Designing a minibinder for ATPase P

The target is ATPase P from Desulfobacteraceae.

Target sequence: MTIENILFDYNGTLAVDGIPVAGVREKINTHAGKVNFHVITADTFGTVNKALSETACRVVTIPVEDQAKAKAAYLERLGPSVTLACGNGANDEITLKNAALGVAVMLEEGVNTRALMASDLVIRDILDLFAYLEKPGRVTACLRT

Starting binder sequence: QKVIPSKEVLAVIEAFAKEKGMTSPSIKRMIADIKKNGAFTYDDLYVFVKHYLADDPDDKKYVDELLKKLEALQ

The predicted pose of the binder on its target:
Amino acid sequence: MTIENILFDYNGTLAVDGIPVAGVREKINTHAGKVNFHVITADTFGTVNKALSETACRVVTIPVEDQAKAKAAYLERLGPSVTLACGNGANDEITLKNAALGVAVMLEEGVNTRALMASDLVIRDILDLFAYLEKPGRVTACLRT
Amino acid sequence: QKVIPSKEVLAVIEAFAKEKGMTSPSIKRMIADIKKNGAFTYDDLYVFVKHYLADDPDDKKYVDELLKKLEALQ
């Protein structure tokens, strides 16, 4: 599996209560030469762009209504077969199902059960995602049938 | 990635809609939503166009051509 892109939702995935998880921005920056990082937001106030201003990722603004559809459109642009998607909410179900690897993220805000069931694996700490980039054997072991 | 002012984006979309005779509620809703934002990257525009127009039976045939015109602003 060759992953070119990692697609994050912001709230409940990269952030708790709007604040990026400690260390996550540094991890993105460390790995930016290996993969392209993308963050989806419906935030029209620029808060997410400001929070991530020093972070090597693309922030994509989507329409507020029908966010599941909008997120799916961006996944299509990235190429589902080369994209790892991370999310926690009901509006992440389509992207988690259709991406090459769907990672459900269960932070303090929890994870929606439809998102969970659509994903390939669950992590409790977004920082563990970056360990998979360094040690892909963990992902292979989790997916072993 | 180049950020394009919404005024410039709207000029292209509105001219395109006029040329093609696009008068659907879908194109009107997309234009209204774009007016709420100050600027866009092409990635944003790709999502907006697909979101509003890709499933509209009258507009879907124009999606690829519109995206090419918007990509040229980049």
């Amino acid at each position: 599996m060759t992953i070119e892109n990692i697609l994050f939702d912001y709230n409940g995935t990269l952030a708790v209560d709007g604040i990026p998880v400690a260390g996550v921005r540094e991890k993105i920056n460390t790995h930016a030469g290996k993969v392209n990082f993308h963050v989806i937001t419906a935030d029209t106030f620029g808060t997410v762009n400001k929070a991530l201003s020093e972070t090597a990722c693309r922030v994509v603004t989507i329409p507020v209504e029908d966010q599941a559809k909008a997120k799916a459109a961006y996944l299509e642009r990235l190429g589902p077969s080369v994209t790892l998607a991370c999310g926690n909410g009901a509006n992440d179900e389509i992207t988690l199902k259709n991406a090459a690897l769907g990672v459900a993220v269960m932070l303090e805000e929890g994870v929606n059960t439809r998102a969970l069931m659509a994903s390939d694996l669950v992590i409790r700490d977004i920082l563990d995602l970056f360990a998979y980039l360094e040690k892909p054997g963990r992902v292979t072991a989790c997916l072993r049938t | 990635q180049k950020v394009i002012p919404s005024k410039e984006v709207l000029a292209v979309i509105e001219a395109f809609a006029k040329e093609k005779g696009m008068t659907s509620p879908s194109i009107k809703r997309m234009i209204a939503d774009i007016k709420k934002n100050g600027a866009f990257t092409y990635d944003d525009l790709y999502v907006f166009v697909k979101h509003y127009l890709a499933d509209d039976p009258d507009d879907k045939k124009y999606v690829d051509e519109l995206l090419k015109k918007l990509e040229a602003l980049q």

All structures here are computed rather than measured, so every effect on binding is a prediction.

1. Q: Y46, in the binder's third helix, rests against target R77. What does Y46L do?

A: Predicted binding is weaker than for the starting design. The model cannot place this binder reliably, but leucine may be a poor substitute for a flat ring beside arginine.

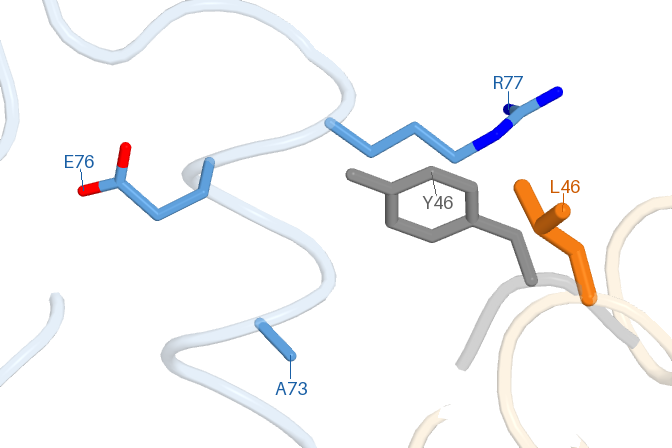
Y46L near target A73, E76 and R77, with the old side chain gray, the new one orange and target residues blue. Throughout, dashed lines are the polar contacts of just the one model drawn; the discussion ignores those that don't recur across predictions.

2. Q: Binder D33, in the second helix, and Y52, in the third, only graze target P63. How does D33N+Y52L fare?

A: It comes out far behind in the prediction. Its placement is uncertain, and the loss could come from the missing charge, the missing ring or both.

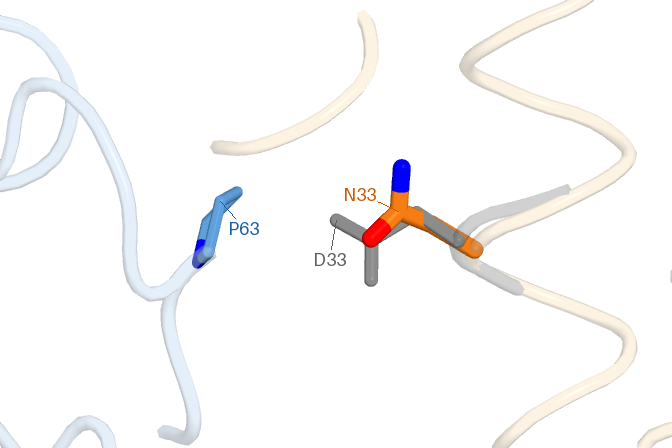
D33N near target P63, with the variant laid onto the earlier design's pose.

3. Q: In the third helix, binder D44 touches target T61 and hydrogen-bonds to its backbone, while K50 brushes target A73. What follows from D44N+K50H?

A: This is expected to be a weaker binder. N44 leans on target V60 instead, and H50 makes no lasting contact. Losing the bond to T61 may matter, though the two changes cannot be separated.

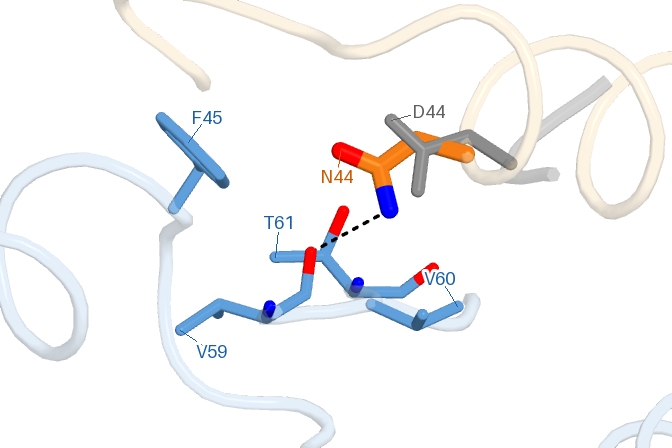
D44N beside target F45, V59, V60 and T61.

4. Q: Binder D33 has just a glancing contact with target P63. What about D33I alone?

A: The design is less likely to bind, by the model, and has no dependable pose. So faint a contact does not explain the loss; the aspartate might instead support the binder's own structure.

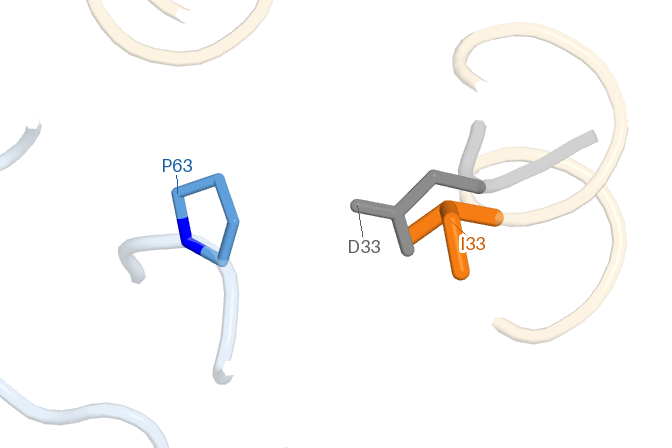
D33I near target P63.

5. Q: Binder Y46 lies against target R77, and Y52 skims target P63. Where does Y46Q+Y52F land?

A: It is predicted to bind more weakly. F52 meets target P63 and E65, but Q46 holds nothing consistently, and binder Y42 and D43 let go of target R77 and Y74, respectively. As with leucine, removing the ring at 46 is a plausible cost, though it is not isolated here.

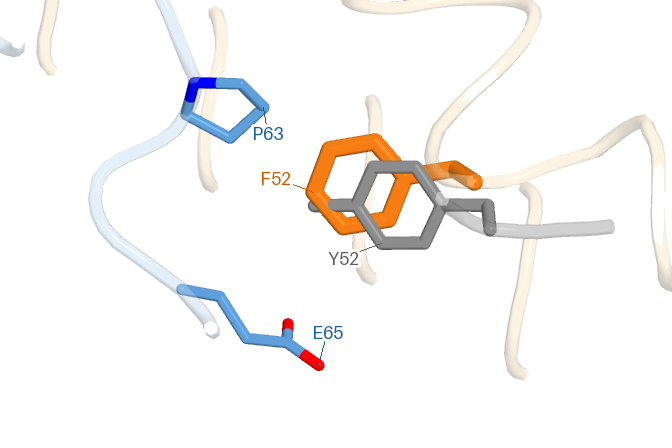
Y52F beside target P63 and E65.

6. Q: Binder D43, in the third helix, forms salt bridges with target R58 and R77, and both touches and hydrogen-bonds to target Y74. What happens with D43S?

A: Predicted binding is much weaker, and the model finds no convincing pose. Serine is short and neutral, so it probably cannot replace a carboxylate between two positive charges.

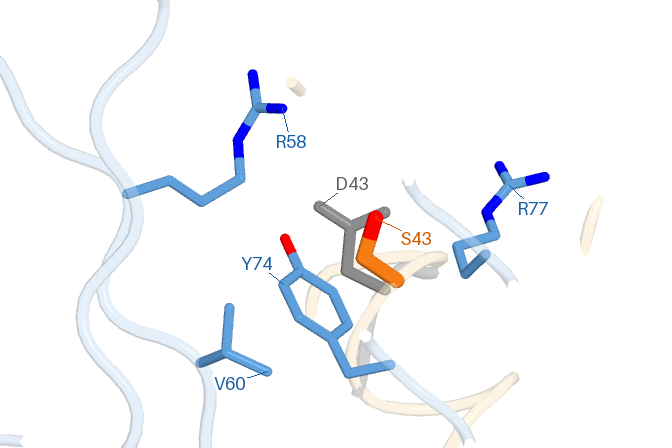
D43S among target R58, V60, Y74 and R77.

7. Q: Binder V47 nestles among target I62, A70 and Y74. A helical turn later, H51 touches target P63, D66 and K69, with hydrogen bonds to the E65 backbone and, through its own backbone, to K69. What does V47F+H51D do?

A: It is expected to be a far weaker binder, with no reliable placement. Phenylalanine may overfill the valine's space, and aspartate may be repelled by target E65 and D66. Either could be responsible.

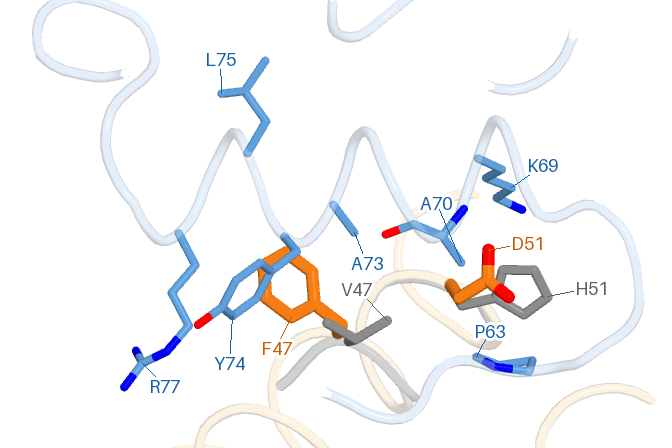
V47F+H51D near target P63, K69, A70 and Y74, with the variant laid onto the earlier design's pose.

8. Q: Binder D44 sits against target T61 and bonds to its backbone. How does D44S compare?

A: It comes out far ahead in the prediction and becomes the best design so far. S44 keeps both contacts and adds a hydrogen bond to the T61 side chain. Binder Q1 now reaches target R58, and binder V3 and T41 reach target F45, although D43 loses its bond to Y74. A small hydroxyl side chain probably lets the binder settle closer to this target strand.

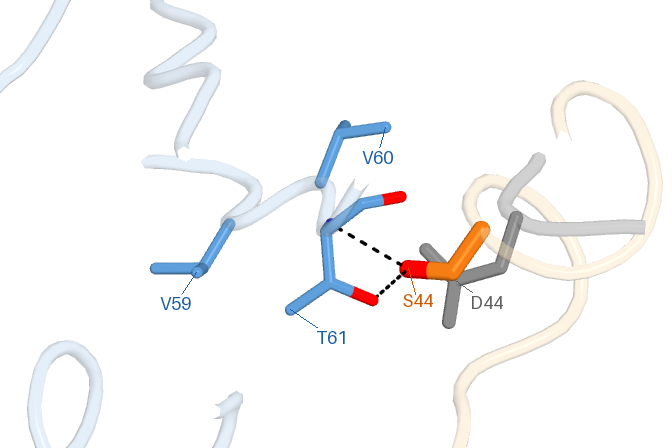
D44S beside target V59, V60 and T61.

9. Q: With S44 in place, binder H51 still lies among target P63, E65, D66 and K69. What comes of H51V?

A: The design is predicted to bind more tightly, so V51 is carried forward with S44. Valine gives up E65 and D66, keeps P63 and the bond from its own backbone to K69, and gains target A70. Binder D43 also regains its bond to Y74. A compact nonpolar group seems to suit the proline and alanine here.

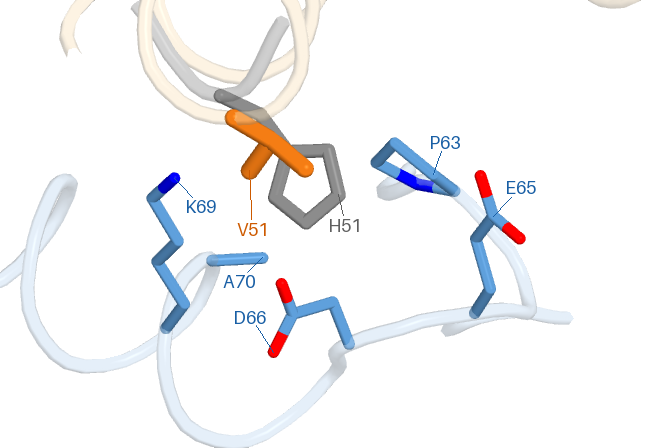
H51V among target P63, E65, D66, K69 and A70.

10. Q: Binder T41, in the loop before the third helix, leans on target F45. What is the effect of T41S?

A: Predicted binding is about the same, and T41 stays. S41 only brushes target V59, while binder V3 leaves F45 and S44 loses its bond to the T61 side chain. New contacts from binder F48 to target T61 and from V51 to K69 may compensate.

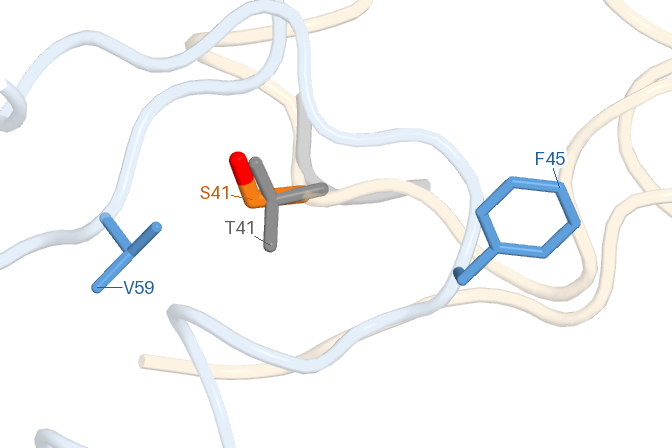
T41S near target F45 and V59.

11. Q: Binder V3, near the start of the chain, also touches target F45. What does V3T do?

A: It comes out roughly level in the prediction, and V3 stays. T3 has no persistent contact, binder T41 leaves F45, and V51 leans on target K69. The bond from S44 to the T61 side chain goes again, so neither it nor the F45 contacts appear essential.

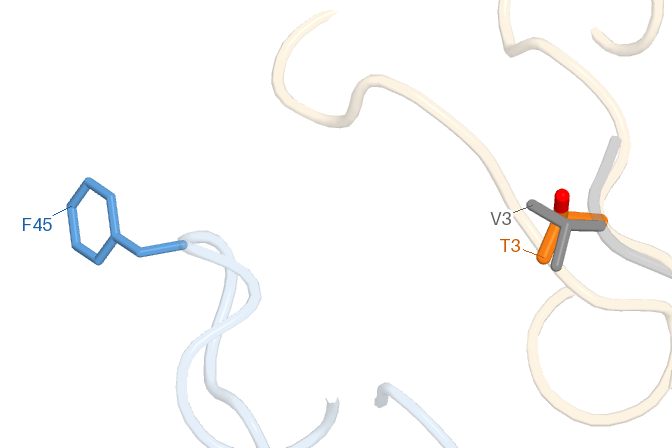
V3T near target F45.

12. Q: Binder S44 hydrogen-bonds to both the backbone and side chain of target T61. What happens with S44V?

A: The design is less likely to bind, by the model. V44 merely grazes target V60 and T61, and binder D43 loses its salt bridge to R58. Valine's branched side chain cannot hydrogen-bond and may hold the strand away.

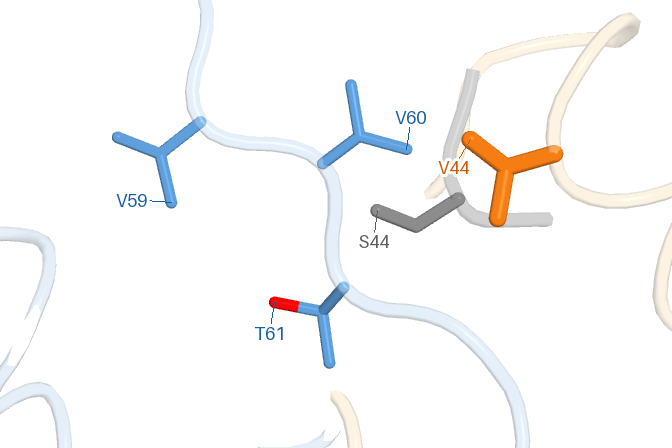
S44V beside target V59, V60 and T61.

13. Q: Binder D33 skims target P63, while F48, in the third helix, covers target I62 and P63. How does D33I+F48L fare?

A: Predicted binding is weaker. I33 touches P63 and E65, but L48 keeps only P63. The smaller side chain may cover this patch less well, yet D33I was unfavorable alone in the starting design, so F48L cannot be singled out.

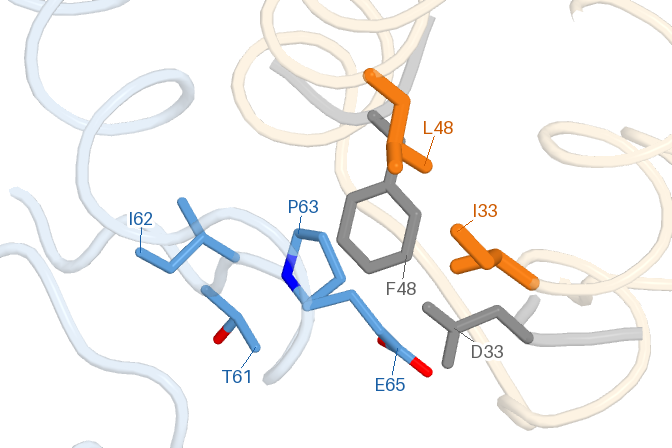
D33I+F48L near target T61, I62, P63 and E65.

14. Q: Binder S44 makes two hydrogen bonds to target T61. What does S44D do now that V51 is present?

A: Restoring aspartate comes out behind in the prediction. It still bonds to the T61 backbone but not the side chain, and the binder loses contacts with target F45 and V60. This supports the idea that serine's size helps the surrounding surfaces meet.

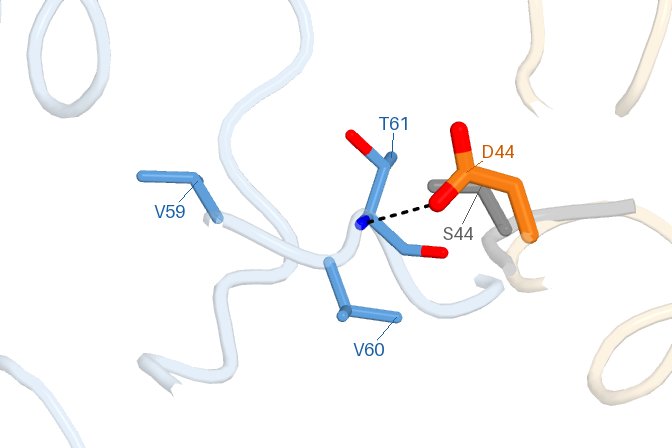
S44D beside target V59, V60 and T61.

15. Q: Binder Y46 rests on target R77, and K50 lightly touches target K69 and A73. What follows from Y46W+K50M?

A: This is expected to be a stronger binder, and both changes join the best design so far. W46 spans target A73, Y74 and R77, while M50 has no regular partner. Binder T41 gains a bond to the target V59 backbone, though Y42 leaves R77 and D43 leaves Y74. The broader ring may help, as may removing a positive charge near K69; neither is tested alone.

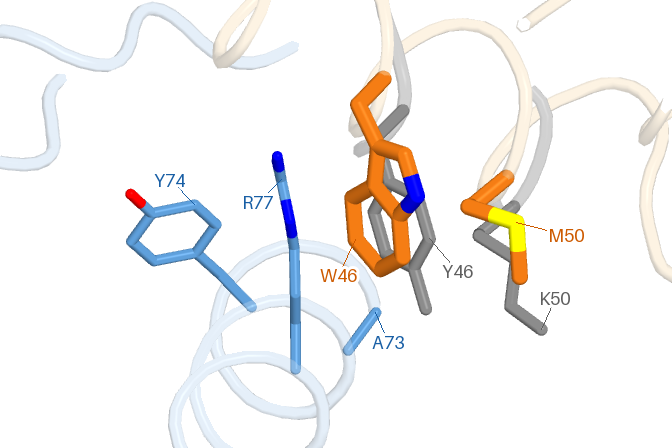
Y46W+K50M beside target A73, Y74 and R77.

16. Q: Binder D33 remains at the fringe of target P63. What about D33F?

A: The design is predicted to bind much more weakly. F33 meets target E65, while binder V3 and T41 lose F45 and T41 loses its bond to V59. The ring may shift the binder, but every design replacing D33 has fallen behind, suggesting that aspartate itself has a role these contacts do not reveal.

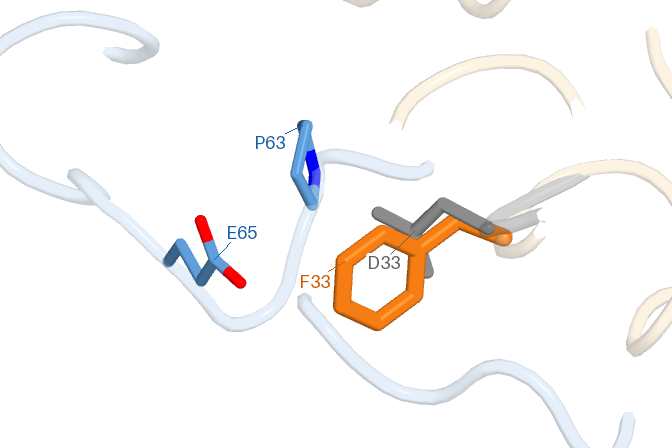
D33F near target P63 and E65.

17. Q: Binder V51 touches target P63 and A70, and its backbone bonds to K69. What does V51W do?

A: Predicted binding is far weaker. Yet W51 touches target P63, E65, D66, K69 and A70, and adds hydrogen bonds to the E65 and D66 backbones. The contacts alone do not explain the loss, though the bulky ring may strain a site that suits valine.

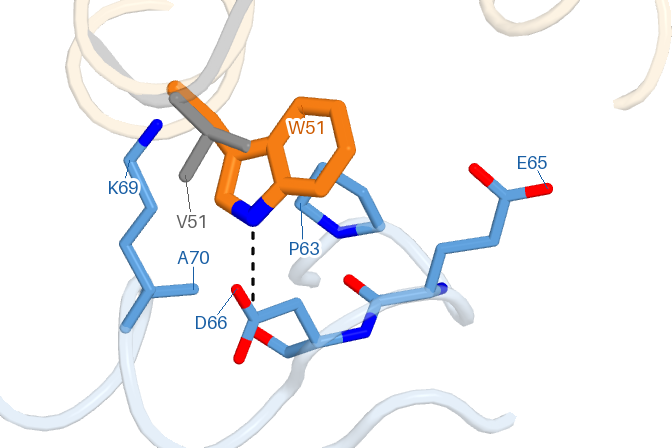
V51W among target P63, E65, D66, K69 and A70.

18. Q: Binder Q1 touches target R58 and bonds to the V59 backbone, while S44 bonds to target T61. Where does Q1D+S44A land?

A: It comes out behind in the prediction. D1 forms a salt bridge with R58, but both it and binder T41 lack the earlier bonds to V59, and A44 touches T61 without hydrogen-bonding. These losses may outweigh the new charge pair, with neither change isolated.

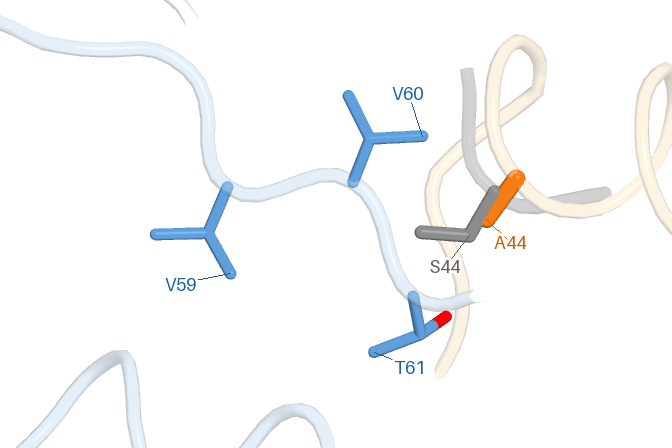
S44A beside target V59, V60 and T61.

The best design overall is design 15, carrying D44S+Y46W+K50M+H51V. It is expected to be a far stronger binder than the starting design, and its interface is modeled with confidence.

Final binder sequence: QKVIPSKEVLAVIEAFAKEKGMTSPSIKRMIADIKKNGAFTYDSLWVFVMVYLADDPDDKKYVDELLKKLEALQ

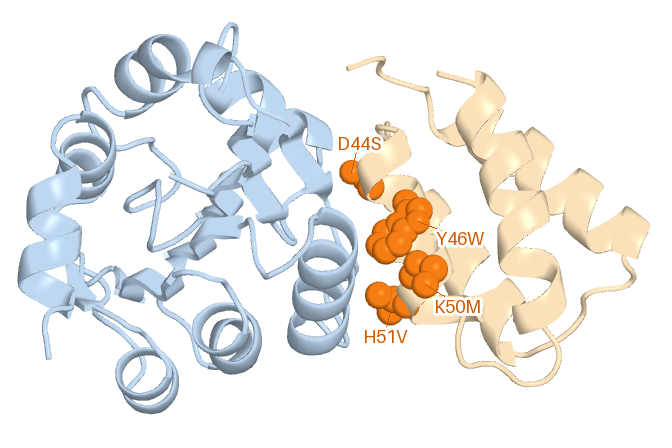
The whole final complex, with the target pale blue, the binder pale orange and side chains that differ from the start shown as orange spheres.

The predictions favor an interface carried by the binder's third helix. It needs an acidic side chain at 43, between target R58 and R77, and a small hydrogen-bonding serine at 44, against target T61. A broad aromatic ring at 46 covers target A73, Y74 and R77, with tryptophan favored in combination with M50. Compact nonpolar valines suit 47, among target I62, A70 and Y74, and 51, beside target P63 and A70. Binder F48 over target I62 and P63 is worth keeping, although it was never changed alone, and the untested D55 pairs with target K69. Binder positions 3 and 41 tolerate the conservative changes tried.

The predictions argue against removing the charge at 43, the hydroxyl at 44 or the ring at 46, against putting a bulky ring at 51, and against replacing D33, however slight its contact looks.